Edits to a minibinder against an NADPH azoreductase

The target is an NADPH azoreductase from Bacteroidota, possibly one domain of the full protein. Every structure and every effect on binding described here is computed from models, and none has been tested by experiment.

Target sequence: MKVLAFAGSNSRQSINKSLLKYALSLAEGIEIEWIDLNDYEMPIYSVERNQEGGIPAQAVDFKRKLDAADAIACSLAEHNGAFSTAFKNLYDWTSRIDMNIFGQKPMLLMSTSPGQRGGASVLNLAAETFPWFGANIIAKYSLPNFGQSFDLTKGAIIDTEADRQLREQVTLWRKALVQSADQA
Starting binder sequence: SKEEKLEKFEKKLKRFIRQFKASPKNLARLAPLLEEEEAEQRIENQIKYYFERAMELAKELKKILS

Backbone model:
């Protein structure tokens, strides 16, 4: 079963990628296709660019990977209360290919931050709007206080309650992924 | 084996058909929430995307049968 996985950031040292790696390590029987948003640099979306030059190849590639996947797992960086610019641009261009961006694939949706909010604003924004574009959000998780909650050397959550909560969400998501594959 | 390749291809084709059939309904559901001045461009982009996927499926089937 193929999972498309990405951090919603173009940072090379993304804490959201670290969290996502750990979360996916808890799920058995999955094949992970990682994408790096640095491979998806393209002009900022505009109506004129779409009309004159069409959809960038990077956005088509992203949509192809979304459509080929059985499930989606992403962890979103929060920039000024919203998506990172890198993710928002990819998201905007992809929406111009097909409004059904996420294809009803079972989604594990996460965010983390160094502060006590844990990316709450971007997570709520995604939870409210992604379903309009075909997302089936099975599991949602926020990790506050990344520096204290996550051990980069172990690559794991060290806060016991935060870890228990993540494991519960990954279990829900994997169960939905297995059920979806049986109905293929 | 050719039979195994055809079975995998059939799964890809069924997935394509499902996704293509669903996309107009999703656009119609979202139309009240979207900027309508881009409607023609969205339809054109959607048609191009699924056409290109269909052409790739045709090429894959040709390889399997050759």

1. True or false: the L33->I, Y49->E variant is predicted to bind the target less tightly than the template, meaning the best design so far? L33 lies in the binder's helix 1 and Y49 in its helix 2. The template here is the starting binder, whose modeled pose is too uncertain to say what either residue touches. Result: True, it is predicted to bind less tightly. The variant has no reliable pose either, so contacts cannot explain the drop. Y49->E swaps a large aromatic ring for a smaller, charged side chain, which may be part of the cost. The template stays as it was.

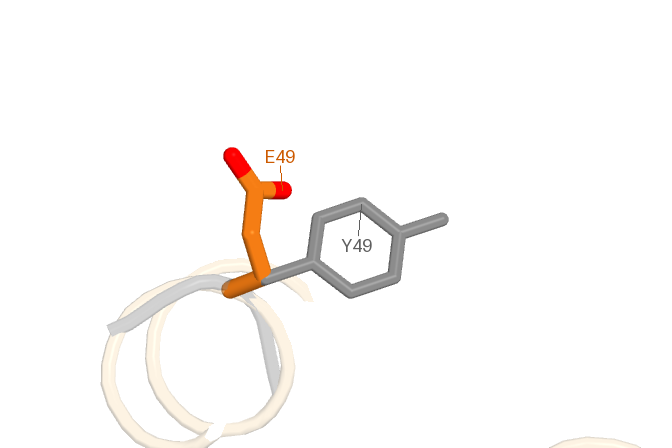
Close-up of Y49->E, with the old side chain gray, the new one orange and target residues blue, though none is close enough to be drawn; the old binder is laid onto the new pose. Here and below, any dashes link polar atoms that lie close in one sampled model; a bond that most other predictions lack is treated as absent in the text.

2. Do L34->F, E38->R, R53->M and E56->N together disrupt the binder's predicted association with the target? L34 sits in the loop between the helices, and the other three are in helix 2. The template is still the starting binder, so their contacts remain unknown. Result: Yes, association is predicted to be disrupted. No trustworthy pose appears, and the contacts leave the result unexplained. One possible factor is E38->R, which turns a negative charge into a positive one, but four edits arrived together. The template is unchanged.

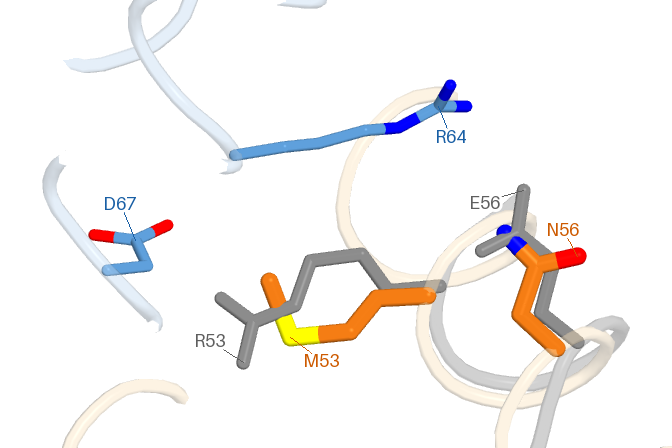
Close-up of R53->M and E56->N, with target residues R64 and D67.

3. After R15->F, Q19->L, L27->V and E56->D, how well is this binder predicted to bind? The first three positions are in helix 1 and the last is in helix 2. The old residues still have no dependable contacts to describe. Result: Probably less well than before. The new pose is also unreliable, so the interface offers no explanation. R15->F and Q19->L both replace polar side chains with oily ones, a plausible handicap if those positions face a polar surface. The template does not change.

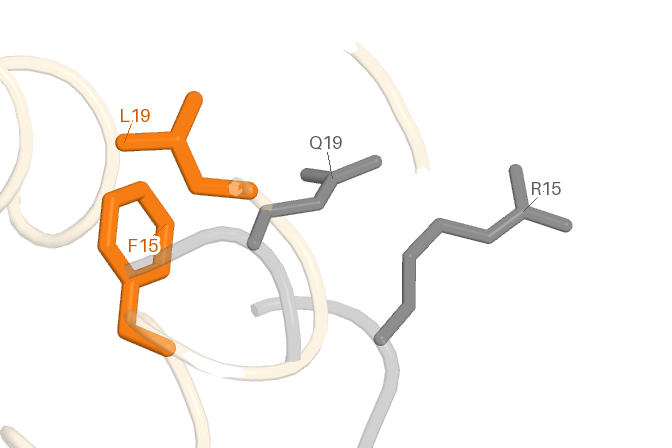
Close-up of R15->F and Q19->L, with no target residue close enough to be drawn; the old binder is laid onto the new pose.

4. We would like to know whether the Q19->L, L34->I, Y49->N, E52->R variant should be considered a predicted downgrade from the template. Q19 is in helix 1, L34 in the loop, and Y49 and E52 in helix 2. As before, the template's contacts cannot be assigned. Result: Yes, a predicted downgrade. There is still no pose to rely on. Y49->N removes an aromatic ring, which may matter, but none of the four edits is isolated. The starting binder remains the template.

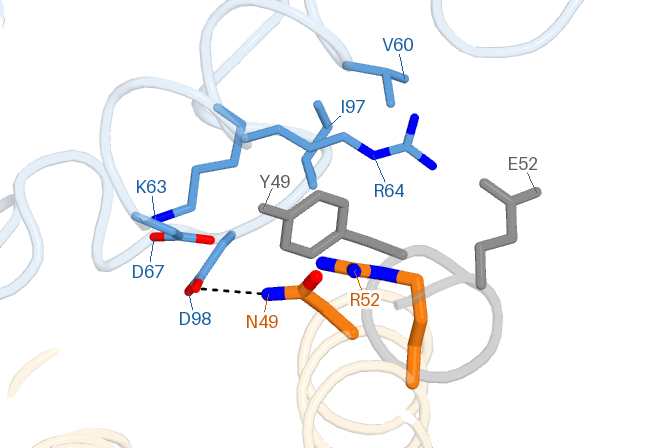
Close-up of Y49->N and E52->R, with target residues V60, K63, R64, D67, I97 and D98.

5. Assume N26->L, Q41->Y, Y50->H and R53->V were introduced. Is binding to the target predicted to drop? N26 is in helix 1, and the others are spread along helix 2. What the old residues touched is unknown, for want of a reliable pose. Result: No, it is predicted to rise, and the modeled pose becomes dependable. L26 now rests against the target's N100, W132 and F133. Y41 hydrogen-bonds to N50 and lies against N50 and R96, while H50 comes only slightly near D98 and V53 only slightly near R64. A likely reason is that oily L26 suits the aromatic W132 and F133, though the four edits are not separated. This variant becomes the template.

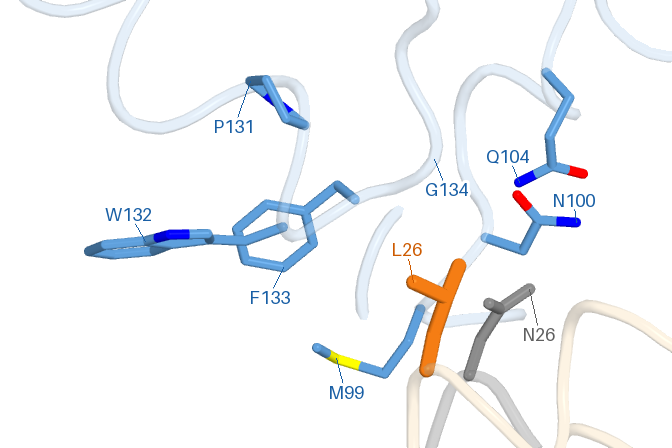
Close-up of N26->L, with target residues M99, N100, Q104, P131, W132, F133 and G134.

6. Does the set R15->K, Q19->N, A22->G, E56->D do anything to predicted binding at all? In helix 1 of the template, R15 forms a salt bridge with the target's D70, Q19 hydrogen-bonds to the backbone of D67 and rests against that residue, and A22 makes slight contact with N100 and Q104. In helix 2, E56 is only loosely near R64. Result: Not really; the prediction is neutral. K15 keeps the salt bridge and adds a hydrogen bond to the backbone of A68. N19 keeps Q19's contacts, G22 retains only the slight touch on N100, and D56 forms a salt bridge with R64. Elsewhere, Y41 no longer rests against N50. These small gains and losses may cancel. The template is kept, without these edits.

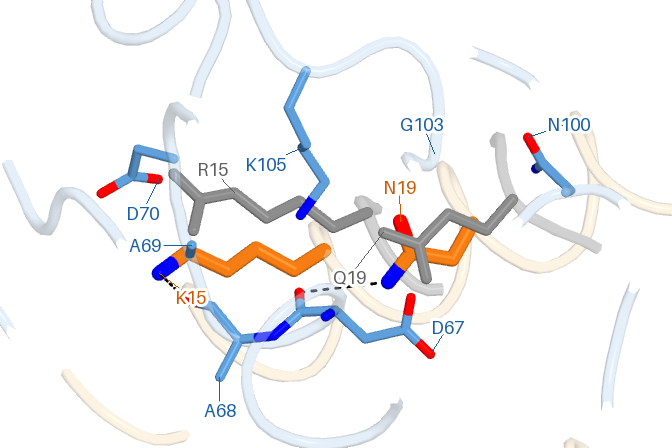
Close-up of R15->K and Q19->N, with target residues D67, A68, A69, D70, N100, G103 and K105.

7. True or false: the R15->K, L30->F variant is predicted to bind the target less tightly than the template does? Both positions are in helix 1. R15 forms a salt bridge with the target's D70, and L30 rests against M99. Result: False; it is predicted to bind more tightly. K15 keeps the salt bridge and gains a hydrogen bond to the backbone of A68. F30 still meets M99 and now also reaches W132. Aromatic F30 against aromatic W132 is a plausible source of the gain, but K15 changed at the same time. Both edits carry forward in the new template.

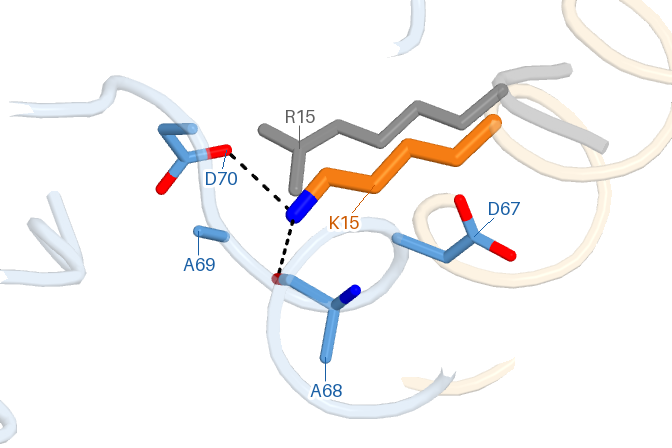
Close-up of R15->K, with target residues D67, A68, A69 and D70.

8. Do L26->Q, E38->R and Y41->H disrupt the binder's predicted association with the target? L26, in helix 1, rests against the target's N100, W132 and F133. In helix 2, E38 forms a salt bridge with R96, and Y41 hydrogen-bonds to N50 while lying against N50 and R96. Result: Yes, association is predicted to be disrupted. Q26 finds new partners, hydrogen-bonding to Q104 and to the backbones of P131 and W132, and resting on N100, F133 and G134. L27 also gains contact with M99. But R38 and H41 hold no steady contact. The likely reason is that positive R38 cannot replace E38's attraction to positive R96. The template stays.

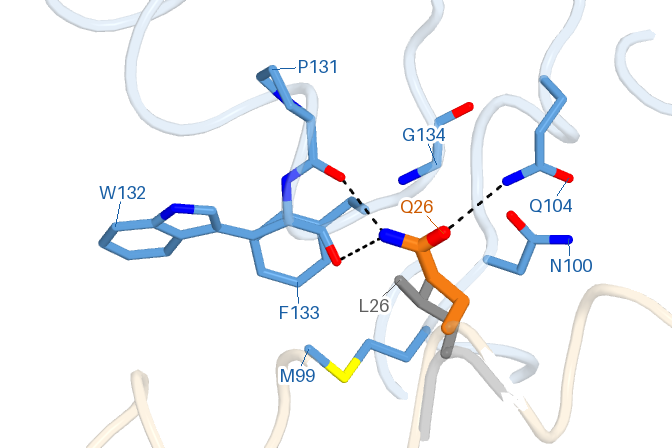
Close-up of L26->Q, with target residues M99, N100, Q104, P131, W132, F133 and G134.

9. After R42->E, V53->S and E56->K, how well is this binder predicted to bind? All three sit in helix 2. R42 hydrogen-bonds to the backbone of the target's S95, but its positive charge lies close to that of R96. V53 rests against R64, and E56 forms a salt bridge with R64. Result: Probably far less well than before. The reliable pose is lost, so no new contacts can be read. One likely cause is K56, which would bring a positive charge toward positive R64 where an acid had been. The other edits may contribute. The template is unchanged.

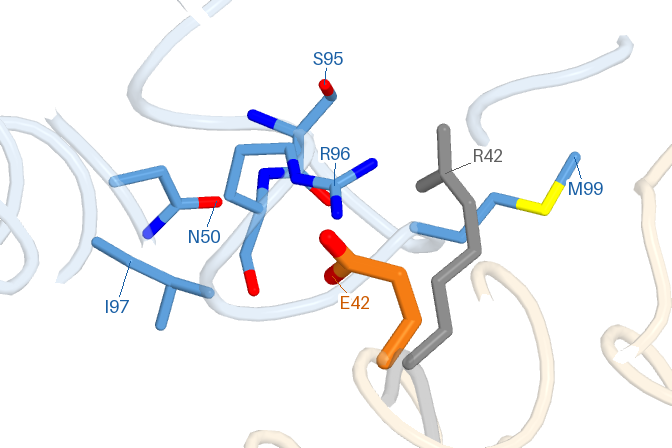
Close-up of R42->E, with target residues N50, S95, R96, I97 and M99; the variant is laid onto the earlier design's pose.

10. We would like to know whether the Q46->M, H50->F variant should be considered a predicted downgrade from the template. Both positions are in helix 2. Q46 shares a backbone-to-backbone hydrogen bond with the target's I97 and also hydrogen-bonds to D98. H50 has only slight contact with D98. Result: Yes, a large predicted downgrade, with no dependable pose left. F50 would put an oily ring near charged D98, a poor match that may help explain the loss, though M46 could share the blame. The template stays.

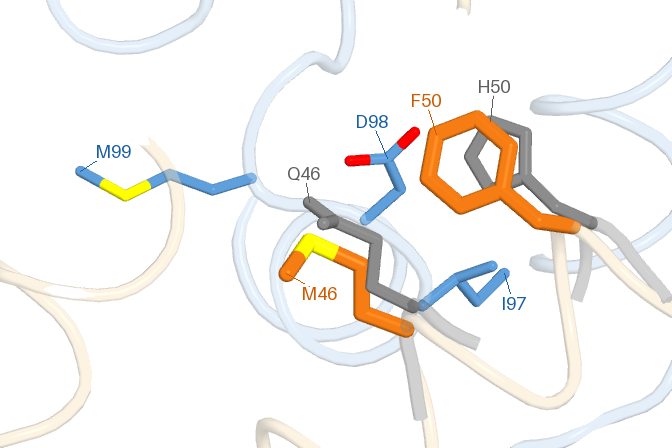
Close-up of Q46->M and H50->F, with target residues I97, D98 and M99; the variant is laid onto the earlier design's pose.

11. Assume K14->E, K15->Q, S23->Q and L26->D were introduced. Is binding to the target predicted to drop? All four are in helix 1. K14 makes slight contact with the target's A184. K15 hydrogen-bonds to the backbone of A68 and forms a salt bridge with D70. S23 hydrogen-bonds to D98 and N100, and L26 rests against N100, W132 and F133. Result: Yes, it is predicted to drop sharply, and the pose is no longer reliable. D26 would set a negative charge against the aromatic W132 and F133, a likely penalty, but the other three edits cannot be cleared. The template is kept.

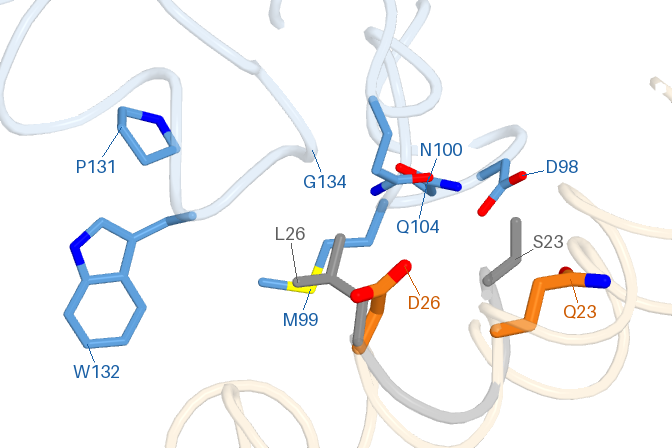
Close-up of S23->Q and L26->D, with target residues D98, M99, N100, Q104, P131, W132 and G134; the variant is laid onto the earlier design's pose.

12. Does the pair Q19->N, E56->D do anything to predicted binding at all? Q19, in helix 1, has slight contact with the target's D67, N100 and K105. E56, in helix 2, forms a salt bridge with R64. Result: Yes, it is predicted to strengthen it. N19 keeps those light contacts and adds one with G103, while D56 keeps the salt bridge. Unedited H50 gains a hydrogen bond to D98, which may help. The changes are modest, however, and do not fully account for the gain. Both edits enter the template.

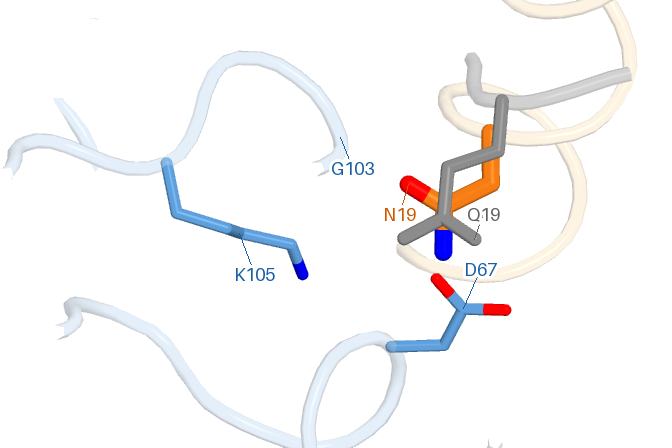
Close-up of Q19->N, with target residues D67, G103 and K105.

13. True or false: the Q46->I, K63->E variant is predicted to bind the target less tightly than the template does? Both positions are in helix 2. Q46 has a backbone-to-backbone hydrogen bond with the target's I97, and it hydrogen-bonds to D98 and rests against it. The binder's K63 has no steady contact. Result: True, it is predicted to bind less tightly. I46 still rests against D98 but loses both hydrogen bonds, and E63 touches nothing steadily. L26 and L34 gain contact with M99, and L33 with W132, while S23 loses its hydrogen bond to N100 and F30 its contact with M99. The lost polar contacts may outweigh the added oily ones. The template stays.

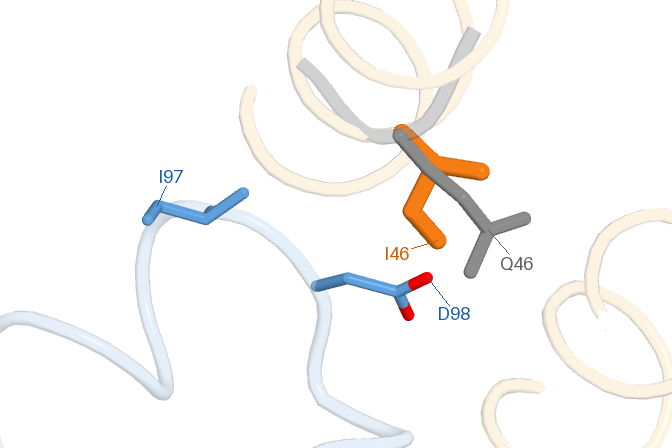
Close-up of Q46->I, with target residues I97 and D98.

14. Do K15->S, R18->K, E38->K and Y49->I disrupt the binder's predicted association with the target? In helix 1, K15 hydrogen-bonds to the backbone of A68 and forms a salt bridge with D70, while R18 lightly meets S180. In helix 2, E38 forms a salt bridge with R96. Y49 lies against the target's K63, R64, D67 and I97 and hydrogen-bonds to D67. Result: Yes, association is predicted to be strongly disrupted, and the pose becomes unreliable. K38 would set positive charge against positive R96, one likely cause among several. The template is unchanged.

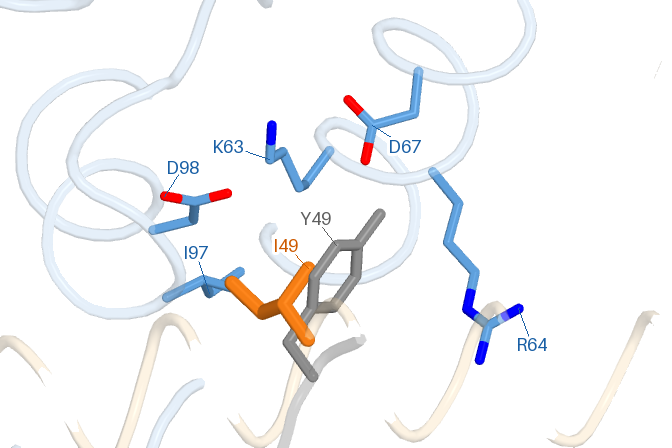
Close-up of Y49->I, with target residues K63, R64, D67, I97 and D98; the variant is laid onto the earlier design's pose.

15. After A22->G, A39->V and R42->Q, how well is this binder predicted to bind? A22, in helix 1, makes slight contact with the target's N100 and Q104. In helix 2, A39 has no steady contact, and R42 hydrogen-bonds to the backbone of S95 with its charge close to that of R96. Result: Probably better than before. G22 and V39 change nothing at their own contacts. Q42 keeps the bond to S95, adds one to the backbone of M99, and rests against M99. K15 now also rests against A68, and N19 hydrogen-bonds to the backbone of D67 and lies against it. In exchange, N45 loses a hydrogen bond to the backbone of R96, and Q46 its backbone bond with I97. Neutral Q42 probably helps by removing the like charge near R96. All three edits enter the template.

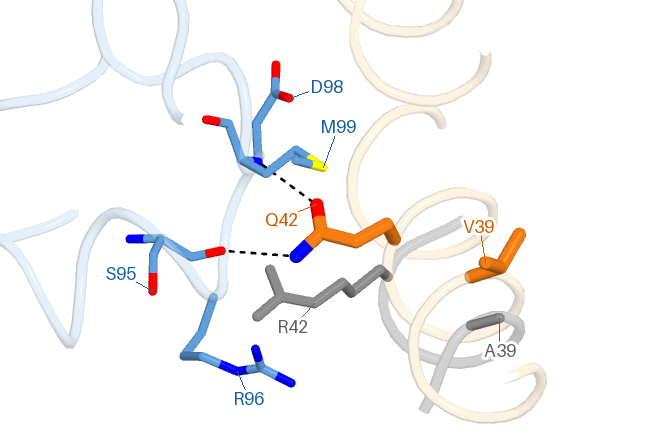
Close-up of A39->V and R42->Q, with target residues S95, R96, D98 and M99.

16. We would like to know whether the L26->N, L33->M variant should be considered a predicted downgrade from the template. Both positions are in helix 1. L26 rests against the target's M99, N100, F133 and G134, and L33 against W132. Result: No, essentially a lateral move by prediction. N26 keeps only N100 but hydrogen-bonds to the backbone of W132, and M33 has no steady contact. The backbone of G22 gains a hydrogen bond to N100, while S23 loses its own bond to N100 and L27 its contact with M99. New polar contacts may offset the lost oily ones. The template keeps L26 and L33.

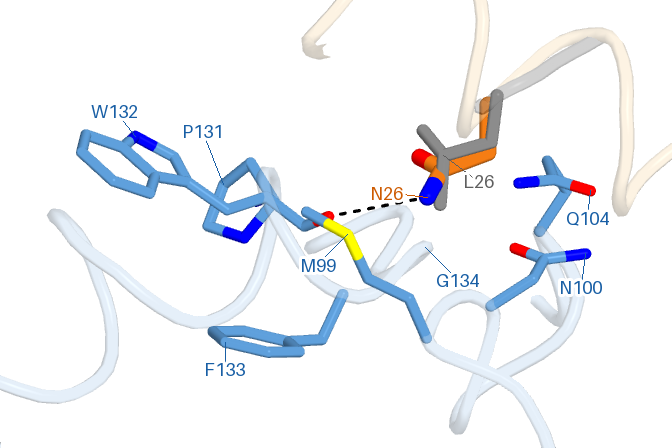
Close-up of L26->N, with target residues M99, N100, Q104, P131, W132, F133 and G134.

17. Assume P24->L, L33->M, N45->S and Q46->I were introduced. Is binding to the target predicted to drop? In helix 1, P24 has no steady contact and L33 rests against the target's W132. In helix 2, N45 is loosely near R96 and I97, while Q46 hydrogen-bonds to D98 and rests against it. Result: No, it is predicted to rise. L24 still touches nothing steadily, and M33 keeps W132. S45 hydrogen-bonds to the backbones of R96 and I97. I46 stays against D98 without the hydrogen bond. S23 now also rests against N100, and L27 loses M99. The new bonds from S45 are a plausible reason, but the edits came together. All four are carried forward.

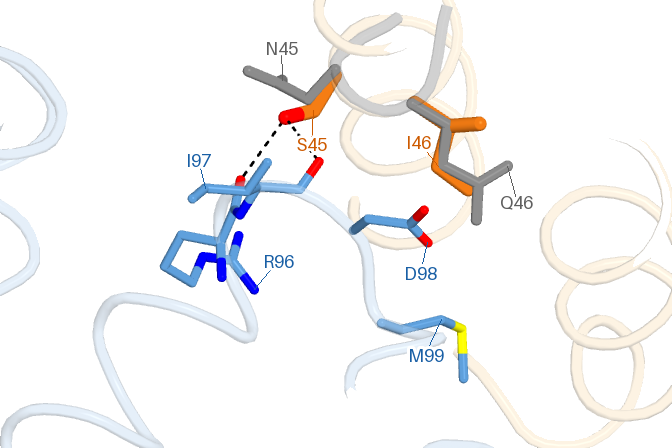
Close-up of N45->S and Q46->I, with target residues R96, I97, D98 and M99.

This last variant is the best design overall, and its binding is predicted to be far better than the starting binder's, with a dependable modeled pose.

Final binder sequence: SKEEKLEKFEKKLKKFIRNFKGSLKLLARFAPMLEEEEVEYQIESIIKYHFEVAMDLAKELKKILS

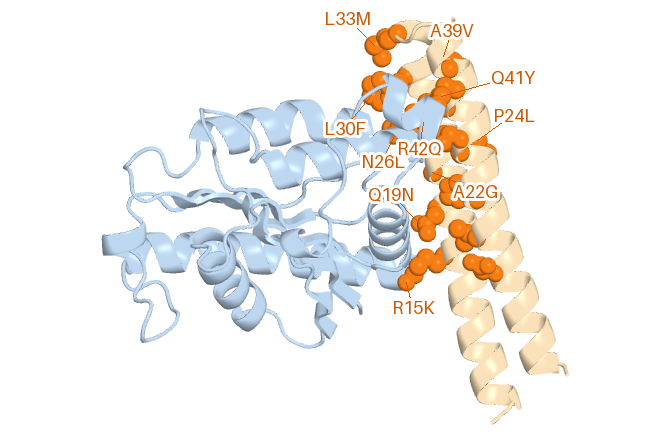
The whole final complex, with the target pale blue, the binder pale orange, and the side chains that differ from the start shown as orange spheres.

What does this target want from a binder? The predictions favor an oily strip on helix 1, with charged and polar contacts around it. L26, F30 and M33 meet the target's M99, W132 and F133, with L34 in the loop also against M99. Position 33 keeps its contact with W132 as either leucine or methionine. Position 26 is more forgiving than it looks: asparagine is predicted to hold level, while glutamine and aspartate appear only in weaker variants.

Charge should be matched. Position 15 favors a positive side chain facing D70, and either arginine or lysine can form that salt bridge. Position 38 favors an acid facing R96; every variant with a positive residue there is predicted to be worse. Position 56 favors glutamate or aspartate facing R64, and lysine there is best avoided. At position 42, neutral glutamine looks better than arginine beside R96.

Polar side chains suit several other places: asparagine at 19 near D67 and K105, serine at 23 near D98 and N100, serine at 45 along the backbone of R96 and I97, and histidine at 50 near D98. Tyrosine looks worth keeping at 41 and 49; at 49, glutamate, asparagine and isoleucine all appear in weaker variants. V53 fits against R64.

Some doubt remains. Isoleucine at 46 appears in one weaker variant and one stronger one, so its own effect is unclear. Most edits were also tested in groups, so these preferences are leads for further testing, not settled rules.